# Antibody variants against a bacterial nuclear transport factor 2 family protein

Target, a bacterial nuclear transport factor 2 family protein or one domain of it: MSEAIVQKQVEAYNSRDVNQFLSYYSQTITIYQHPDELLVSGLAQMKQRYGRFFEQNPELHCEIVNRIVFGPYVIDFEKVTGTTEKCVLEAVAIYRVEAGLIQQVYFL

Starting antibody Fv: VH: QVQLVQSGAEVKKPGSSVKVSCKASGYTWTWAFDHWVRQAPGQGLEWIGVINEDLDEPAYNQKFKGRATITADKSTSTAYMELSSLRSEDTAVYYCARTDFFLHATVKQKFVWGQGTLVTVSS VL: QIQLTQSPSSLSASVGDRVTITCSASSSIVTLYWYQQKPGKAPKAWIYKTTNLESGVPSRFSGSGSGTDYTLTISSLQPEDFATYYCQQHKRMSRTFGGGTKVEIK

Computed backbone of the complex, before any changes:
Amino acid sequence: MSEAIVQKQVEAYNSRDVNQFLSYYSQTITIYQHPDELLVSGLAQMKQRYGRFFEQNPELHCEIVNRIVFGPYVIDFEKVTGTTEKCVLEAVAIYRVEAGLIQQVYFL
Amino acid sequence: QVQLVQSGAEVKKPGSSVKVSCKASGYTWTWAFDHWVRQAPGQGLEWIGVINEDLDEPAYNQKFKGRATITADKSTSTAYMELSSLRSEDTAVYYCARTDFFLHATVKQKFVWGQGTLVTVSS
Amino acid sequence: QIQLTQSPSSLSASVGDRVTITCSASSSIVTLYWYQQKPGKAPKAWIYKTTNLESGVPSRFSGSGSGTDYTLTISSLQPEDFATYYCQQHKRMSRTFGGGTKVEIK
């Protein structure tokens, strides 16, 4: 259940469909750089950031290398290519899913 | 790559204020944390504060609370630091330093630095 | 607020010497960053997340440490390594720099 929502947002990310991508997140979404540096609060800020990011990176692709699922939590080791950085970018993201929507994300 | 260009050097009298600008060019689709750091002649680096451009939420080193004001204008990709009630001890090179985050890809958290702005406070 | 204490504040060494710079935090931190600064220039990112060399940094540099105690080591000092090195940490949005270590070549 939590994994399915997170997987769908990865697929929307990889198709650069900003409206579909945002549909998997709660209105009160918060995104942090772990442990507590707030990056994003709310869908309006997410739409602005991800919309521009998707528009400017038409070859964007996120590969999930490893995934851990534990109750409402999903932890993904991601490799991202197709940005203007011209290299493989790595991230670890922790998602908390409640009521069928992503409520929080922590990037390591 | 993001490049940071700061406003030019300033000479100020004690008791006045200075406002230094920092314009980012290159990729503007990332969120950014715009930090301000100063360095007095012959001294080390001193963190003044930061603003998250998207949240418009500044945070300050306690030493500078009440004197420093950090703002950002997203429409021009420009951050500002204003320091009031200047004294001779505020003579320093003022740097902006930016941490850009790529969504799903922010790994390094290193600073990209502006060229610095010399502020001289003398009577 | 976390204090970073760098040691030594300056050093003078010969080409080929092994140089170690320390940075001690007043309380435990997650990771540490190192910057190199040459006179008249802005600092440059040098080592990120304790051990990782920034692109273009020679392999004679290394970083290590955990908790409160961190080091930057130059295995065989070269003339181009003349600079001041700063450690830096972050906690939430705040940042703290060490006092710097000036490295001079004899």
């Amino acid at each position: 259940m939590s994994e399915a929502i997170v997987q769908k947002q990865v697929e929307a990310y990889n198709s650069r469909d900003v409206n579909q991508f945002l549909s998997y997140y709660s209105q009160t979404i918060t995104i942090y750089q772990h442990p507590d540096e707030l990056l994003v609060s709310g869908l309006a800020q997410m739409k602005q950031r991800y919309g521009r990011f998707f528009e400017q990176n038409p070859e964007l692709h996120c590969e999930i290398v490893n995934r851990i699922v534990f109750g409402p939590y999903v932890i993904d080791f991601e490799k991202v290519t197709g940005t203007t950085e011209k290299c493989v970018l790595e991230a670890v993201a922790i998602y908390r899913v409640e009521a069928g929507l992503i409520q929080q994300v922590y990037f390591l | 790559q993001v490049q940071l260009v700061q406003s030019g050097a300033e000479v100020k009298k004690p008791g006045s204020s200075v406002k230094v600008s920092c314009k980012a060019s290159g990729y503007t689709w990332t969120w950014a944390f715009d930090h301000w750091v100063r360095q007095a002649p012959g001294q080390g680096l001193e963190w003044i504060g930061v603003i998250n451009e998207d949240l418009d939420e500044p945070a300050y080193n306690q030493k500078f609370k009440g004197r420093a004001t950090i703002t950002a204008d997203k429409s021009t990709s420009t951050a500002y630091m204003e320091l009031s009630s200047l004294r001779s001890e505020d003579t320093a090179v003022y740097y902006c330093a930016r941490t850009d985050f790529f969504l799903h890809a922010t790994v390094k958290q290193k600073f990209v630095w502006g060229q610095g702005t010399l502020v001289t406070v003398s009577s | 607020q976390i204090q970073l204490t760098q040691s030594p504040s300056s050093l003078s060494a010969s080409v080929g010497d092994r140089v170690t710079i320390t940075c001690s935090a007043s309380s435990s931190i997650v990771t540490l960053y190192w910057y190199q600064q040459k006179p008249g220039k802005a600092p440059k990112a040098w080592i990120y997340k304790t051990t990782n060399l920034e692109s273009g940094v020679p392999s004679r540099f290394s970083g290590s440490g955990s908790g409160t105690d961190y080091t930057l080591t130059i295995s065989s000092l070269q003339p181009e390594d003349f600079a001041t090195y700063y450690c830096q940490q972050h906690k939430r949005m705040s940042r703290t720099f060490g006092g710097g270590t000036k490295v001079e070549i004899k």

The site spanned helices bearing Tyr13, Arg49, Tyr50 and Phe53, and strands bearing Gln33, Leu38, Leu39 and the acidic Asp36, Glu37, Glu78 and Glu90. Heavy-chain loops made most of the starting contacts, while light-chain arginines paired with Asp36 and Glu37.

Antibody residues carry H: (heavy) or L: (light), target residues have no prefix, and numbering is sequential along each chain. All structures and binding effects were computed, with no experimental measurements. Each mutant was built on the best design so far, called the template.

## 1. H:T28Q

H:T28Q left computed binding about the same, and the template was kept. In CDR-H1, H:Thr28 had made a backbone hydrogen bond to Arg52, whereas glutamine only grazed Gln56. The salt bridge from L:Arg92 to Asp36 also disappeared, suggesting that neither interaction was essential.

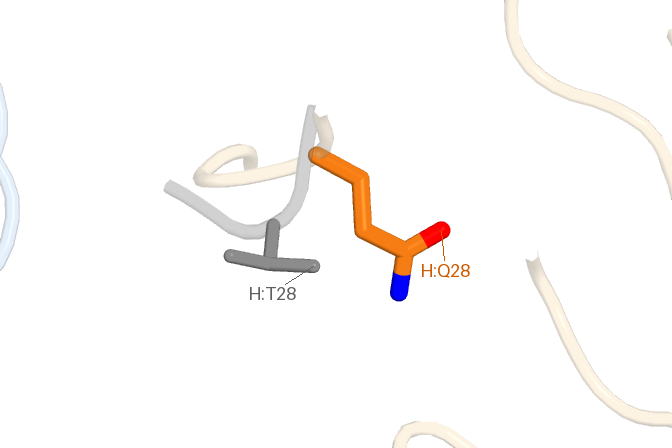
H:T28Q, with the old binder overlaid on the new pose, the old side chain gray and the new one orange; no target residue (blue in other close-ups) is near enough to appear. Throughout, dashed lines are the polar contacts of just the one model drawn; the text goes by what most predictions agree on, which may be fewer bonds.

## 2. H:W29F + H:D54L

H:W29F + H:D54L was predicted to destabilize the complex and was dropped. H:Trp29 had rested against Arg52, Phe53 and Gln56, while H:Asp54 in CDR-H2 formed a salt bridge with Arg49. The mutant could not be placed reliably. Leucine cannot pair with a charge, a plausible cost, but the two mutations were not separated.

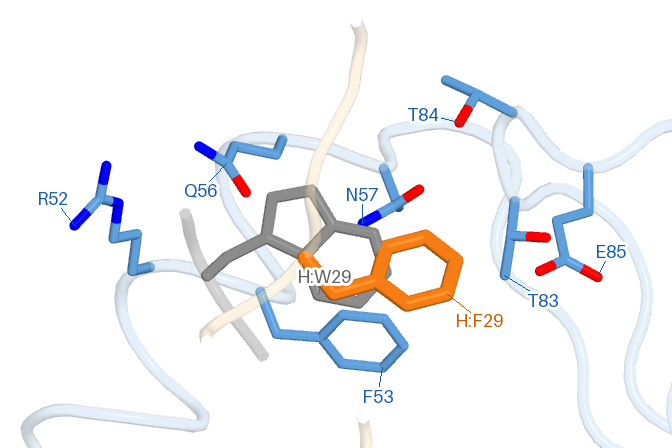
H:W29F, with target residues including Arg52, Phe53 and Gln56.

## 3. H:T30S

With H:T30S, predicted binding was essentially unchanged, so the template stood. H:Thr30 in CDR-H1 had no persistent target contact. Serine gained a backbone hydrogen bond to Arg49, while H:Leu103 lost one to Tyr13. The threonine methyl group appeared dispensable.

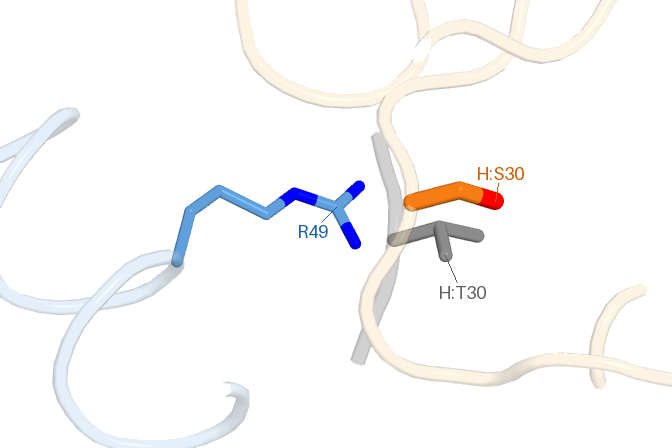
H:T30S beside target Arg49.

## 4. H:D54Y + H:V107Y

The H:D54Y + H:V107Y mutant was predicted to bind worse and was set aside. Tyrosines replaced the aspartate paired with Arg49 and the CDR-H3 valine lying against Glu90. No dependable binding geometry emerged, so lost charge and excess bulk remained only possible explanations.

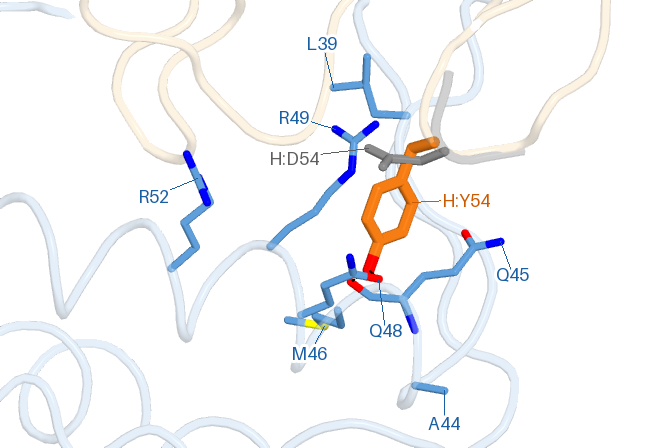
H:D54Y, with target residues including Gln45, Gln48 and Arg49.

## 5. H:N52F + H:L55H

Computed binding went down with H:N52F + H:L55H, and neither mutation was kept. Both CDR-H2 residues had engaged Leu38, H:Asn52 by a hydrogen bond to its backbone and H:Leu55 by packing. The mutant's placement was uncertain, but a phenylalanine side chain cannot make that bond, and histidine may suit a nonpolar neighbour less well.

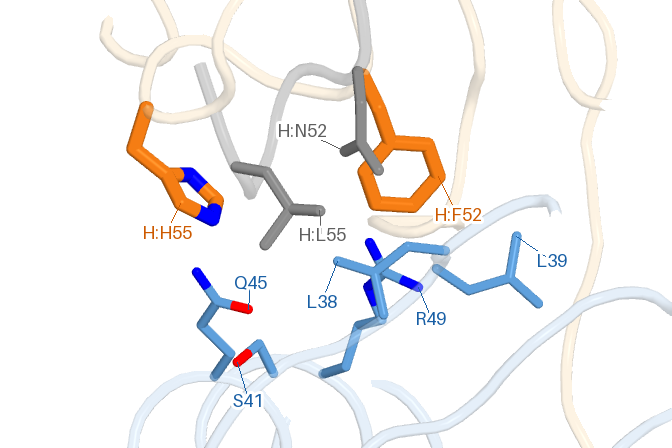
H:N52F + H:L55H overlaid on the template's pose, with target Leu38, Leu39, Ser41, Gln45 and Arg49.

## 6. H:T30R

H:T30R was predicted to bind about as well as the template and was not adopted. Where threonine had lacked a steady partner, arginine made a salt bridge with Glu85 in a target loop and a backbone hydrogen bond to Arg49. Other contacts shifted in both directions. The cost of desolvating and ordering a long, charged side chain may have offset the new pairing.

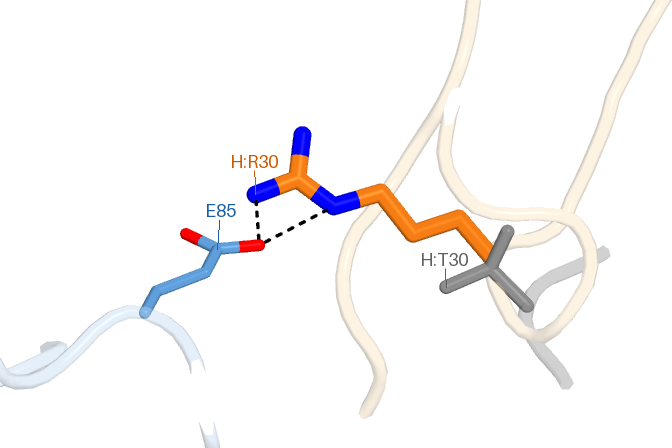
H:T30R beside target Glu85.

## 7. H:W31V + H:V107N

H:W31V + H:V107N was predicted to stabilize the complex greatly and became the template. In CDR-H1, H:Trp31 had leaned on Arg49; the smaller valine kept that contact and also reached Leu39. In CDR-H3, H:Asn107 exchanged valine's packing against Glu90 for a hydrogen bond to Gln33. H:Leu55 also gained contact with Gln45, and H:Phe101 with Glu37.

A compact hydrophobic residue may have let the antibody sit closer, while an amide probably suited the polar strand surface. Their separate contributions were unresolved.

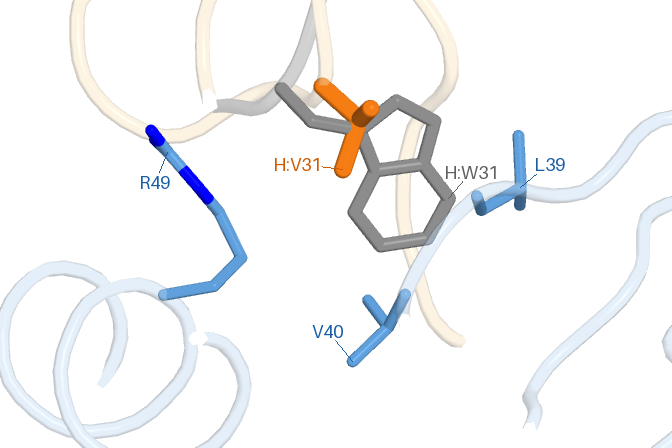
H:W31V with target Leu39, Val40 and Arg49.

## 8. H:T30L + H:D54E

Computed binding fell sharply with H:T30L + H:D54E, which was discarded. In the new template, H:Thr30 made a backbone hydrogen bond to Arg49, and H:Asp54 paired with the same arginine while touching Gln45. The mutant gave no trustworthy arrangement. Since glutamate preserved the charge, its extra length, the leucine, or both may have disturbed the fit around Arg49.

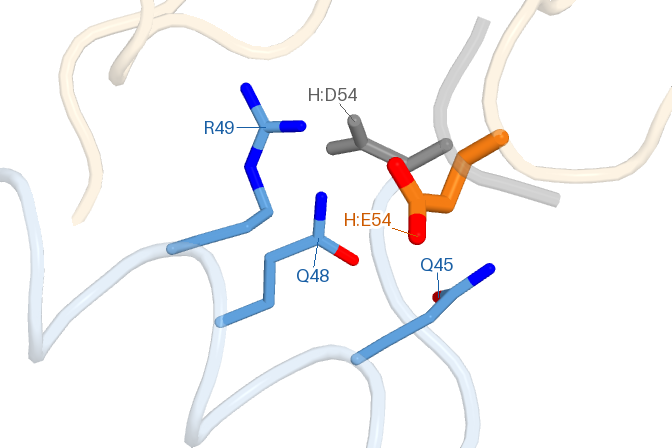
H:D54E with target Gln45, Gln48 and Arg49.

## 9. H:D54Y + H:F102N

H:D54Y + H:F102N was predicted to bind far worse, leaving the template in place. It removed the carboxylate facing Arg49 and the CDR-H3 ring that had rested on Glu85. Either loss could have mattered, but the modelled complex was too uncertain to show replacement contacts.

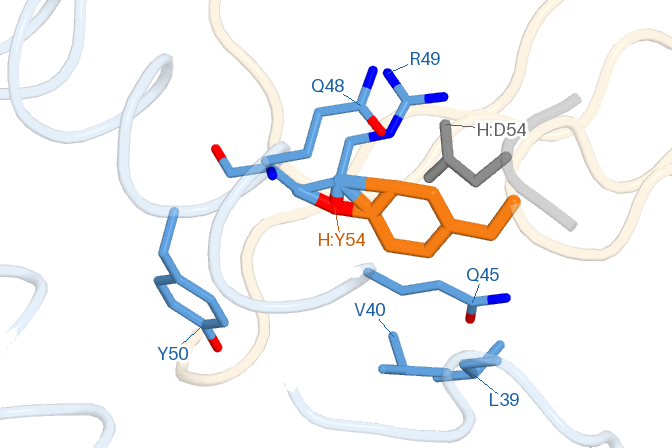
H:D54Y, with target residues including Leu39, Gln45 and Arg49.

## 10. H:N52Y + H:H104Q

H:N52Y + H:H104Q was predicted to destabilize the complex severely and was rejected. H:His104 in CDR-H3 had nestled among Tyr13, Tyr50 and Phe107, hydrogen bonding to Tyr50 and Glu78. H:Asn52 only brushed Leu38, Leu39 and Gln45 in this template. No reliable pose was obtained. Glutamine may have filled the aromatic pocket poorly, or tyrosine may have crowded CDR-H2.

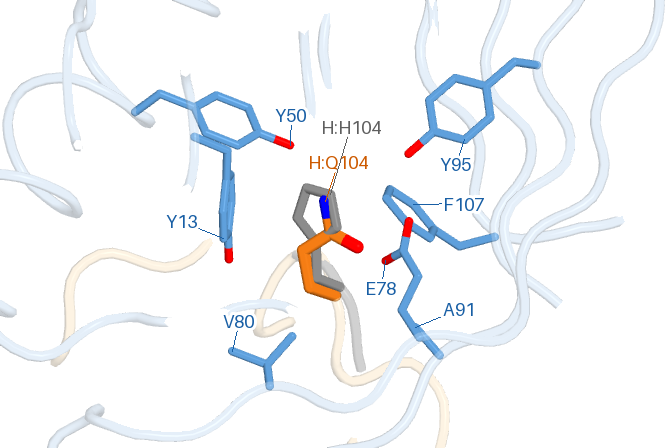
H:H104Q, with target residues including Tyr13, Tyr50, Glu78 and Phe107.

## 11. H:N107D

H:N107D alone sent computed binding steeply down, so asparagine was retained. The hydrogen bond to Gln33 was lost, and aspartate made only marginal contact with Gln33 and Glu90. The two side chains are similar in size, pointing to chemistry as the likely cause: aspartate lacks the amide's hydrogen bond donor and brings negative charge near Glu90.

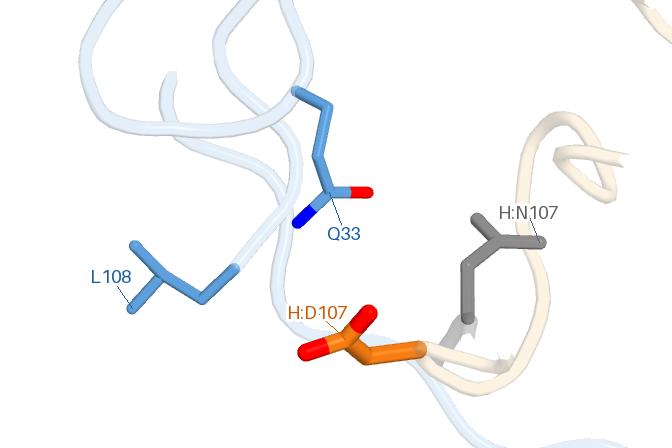
H:N107D with target Gln33 and Leu108.

## 12. L:M93H

The L:M93H mutant was predicted to bind better and became the template. In CDR-L3, methionine had scarcely reached Glu37, whereas histidine formed a hydrogen bond to it. A polar donor probably complemented this acidic strand better than a thioether did.

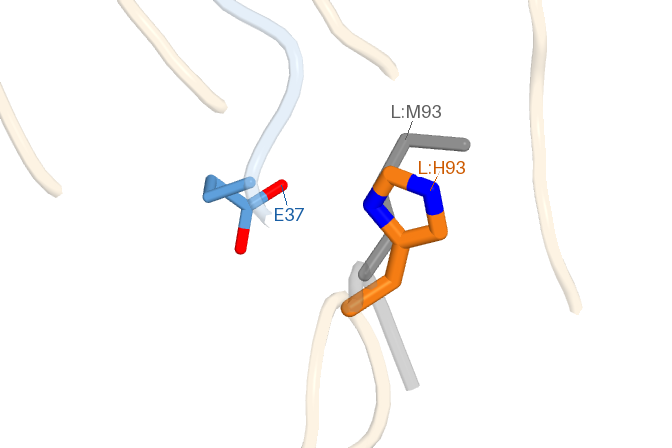
L:M93H beside target Glu37.

## 13. H:H104K

H:H104K lowered computed binding and was not carried forward. Lysine still lay against Tyr13 and Phe107, formed a salt bridge with Glu78 and hydrogen bonded to Tyr95. However, histidine's packing and hydrogen bond with Tyr50 were gone. The pocket appeared to favor a polar ring over a flexible cation, even one with a charged partner.

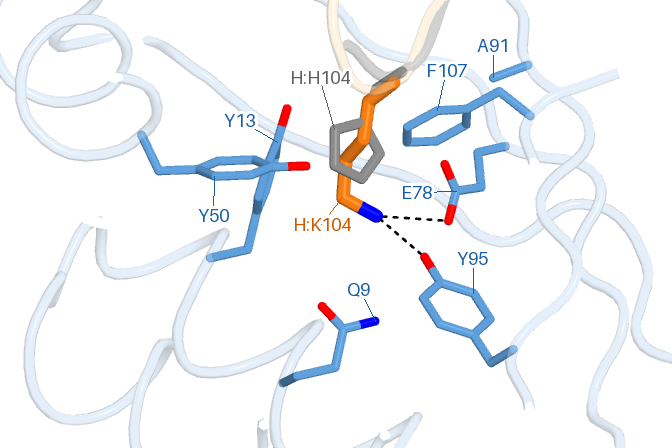
H:H104K, with target residues including Tyr13, Tyr50, Glu78 and Tyr95.

## 14. H:W29F + L:V30Y

Computed binding went up with H:W29F + L:V30Y, and both mutations entered the template. In CDR-L1, L:Val30 had made no lasting contact, but tyrosine reached His34 and Pro35 in a target loop. H:Phe29 kept tryptophan's contact with Phe53, gave up Arg52 and Gln56, and made a backbone hydrogen bond to Arg49. Elsewhere, L:Arg95 regained its starting salt bridge with Glu37, while H:Tyr27 and H:Phe102 lost contacts with Glu85.

Tyrosine packing against histidine and proline rings was a plausible source of the gain, although neither mutation was tested alone.

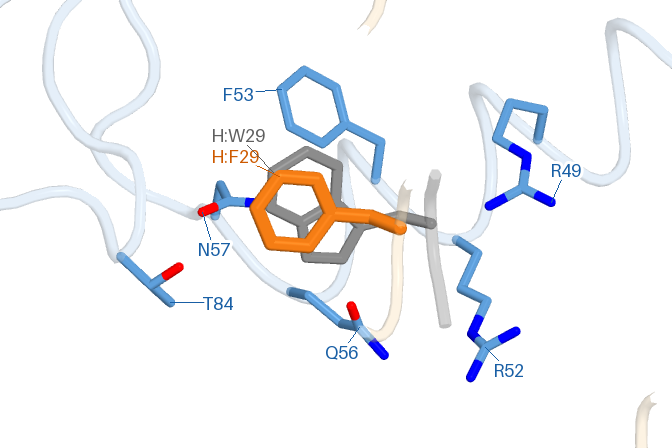
H:W29F, with target residues including Arg49, Arg52, Phe53 and Gln56.

## 15. H:T28V + L:R95M

H:T28V + L:R95M was predicted to bind much worse, and the template was unchanged. H:Thr28 had merely skimmed Gln56, whereas L:Arg95 in CDR-L3 had paired with Glu37. Neither replacement held a target contact. H:Phe33 also lost its packing against Glu37, and H:Phe29 and H:Asn52 lost their hydrogen bonds, although L:Arg92 gained a salt bridge with Asp36. Removing the arginine seemed the likelier cause, but was not isolated.

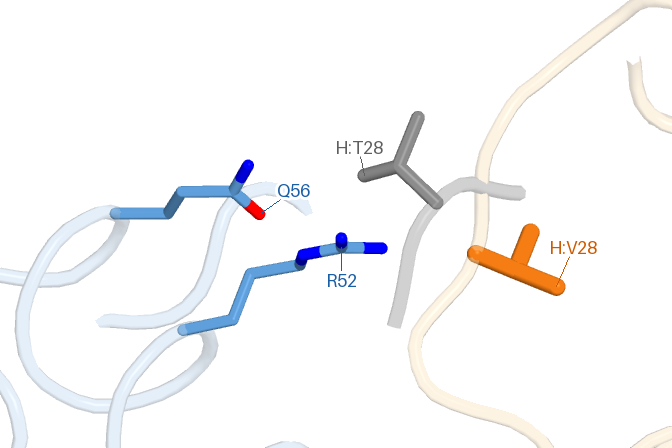
H:T28V with target Arg52 and Gln56.

## The best design and what the predictions favor

The best design carried H:W29F + H:W31V + H:V107N + L:V30Y + L:M93H. It was predicted to bind far better than the start, with a confidently modelled interface.

Final sequence: VH: QVQLVQSGAEVKKPGSSVKVSCKASGYTFTVAFDHWVRQAPGQGLEWIGVINEDLDEPAYNQKFKGRATITADKSTSTAYMELSSLRSEDTAVYYCARTDFFLHATNKQKFVWGQGTLVTVSS VL: QIQLTQSPSSLSASVGDRVTITCSASSSIYTLYWYQQKPGKAPKAWIYKTTNLESGVPSRFSGSGSGTDYTLTISSLQPEDFATYYCQQHKRHSRTFGGGTKVEIK

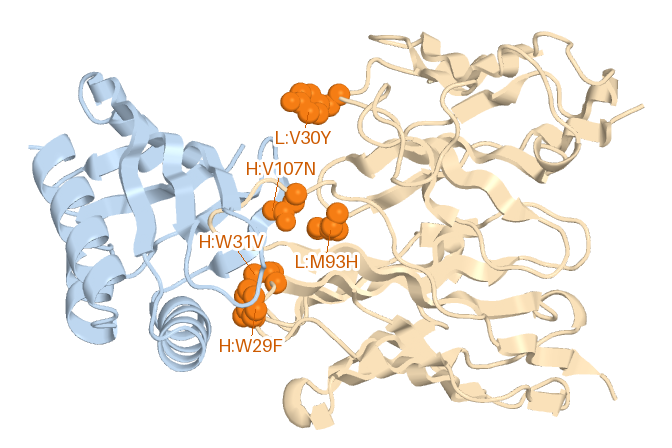
The whole final complex, with the target pale blue, the antibody pale orange and side chains that differ from the start as orange spheres.

In the aromatic pocket, the predictions favor a ring that can hydrogen bond, as H:His104 did with Tyr50 and Glu78, flanked by the nonpolar H:Leu103. Around Leu38 and Leu39 they favor hydrophobic cover from a compact H:Val31 together with H:Phe33, H:Leu55 and H:Phe101, plus the small amide of H:Asn52. Aromatic residues suit Phe53 and the His34–Pro35 loop, met here by H:Phe29 and L:Tyr30.

The preferred polar partners are a short carboxylate for Arg49 (H:Asp54), a neutral amide for Gln33 (H:Asn107) and a cation for Glu37 (L:Arg95). L:His93 also improved computed binding, although its hydrogen bond to Glu37 was not among the final contacts.

The predictions argue against an acid in place of H:Asn107 or lysine in place of H:His104. Less directly, because the evidence came from double mutants, they also disfavor replacing H:Asp54 or L:Arg95, or exchanging H:Asn52 for a bulky aromatic residue.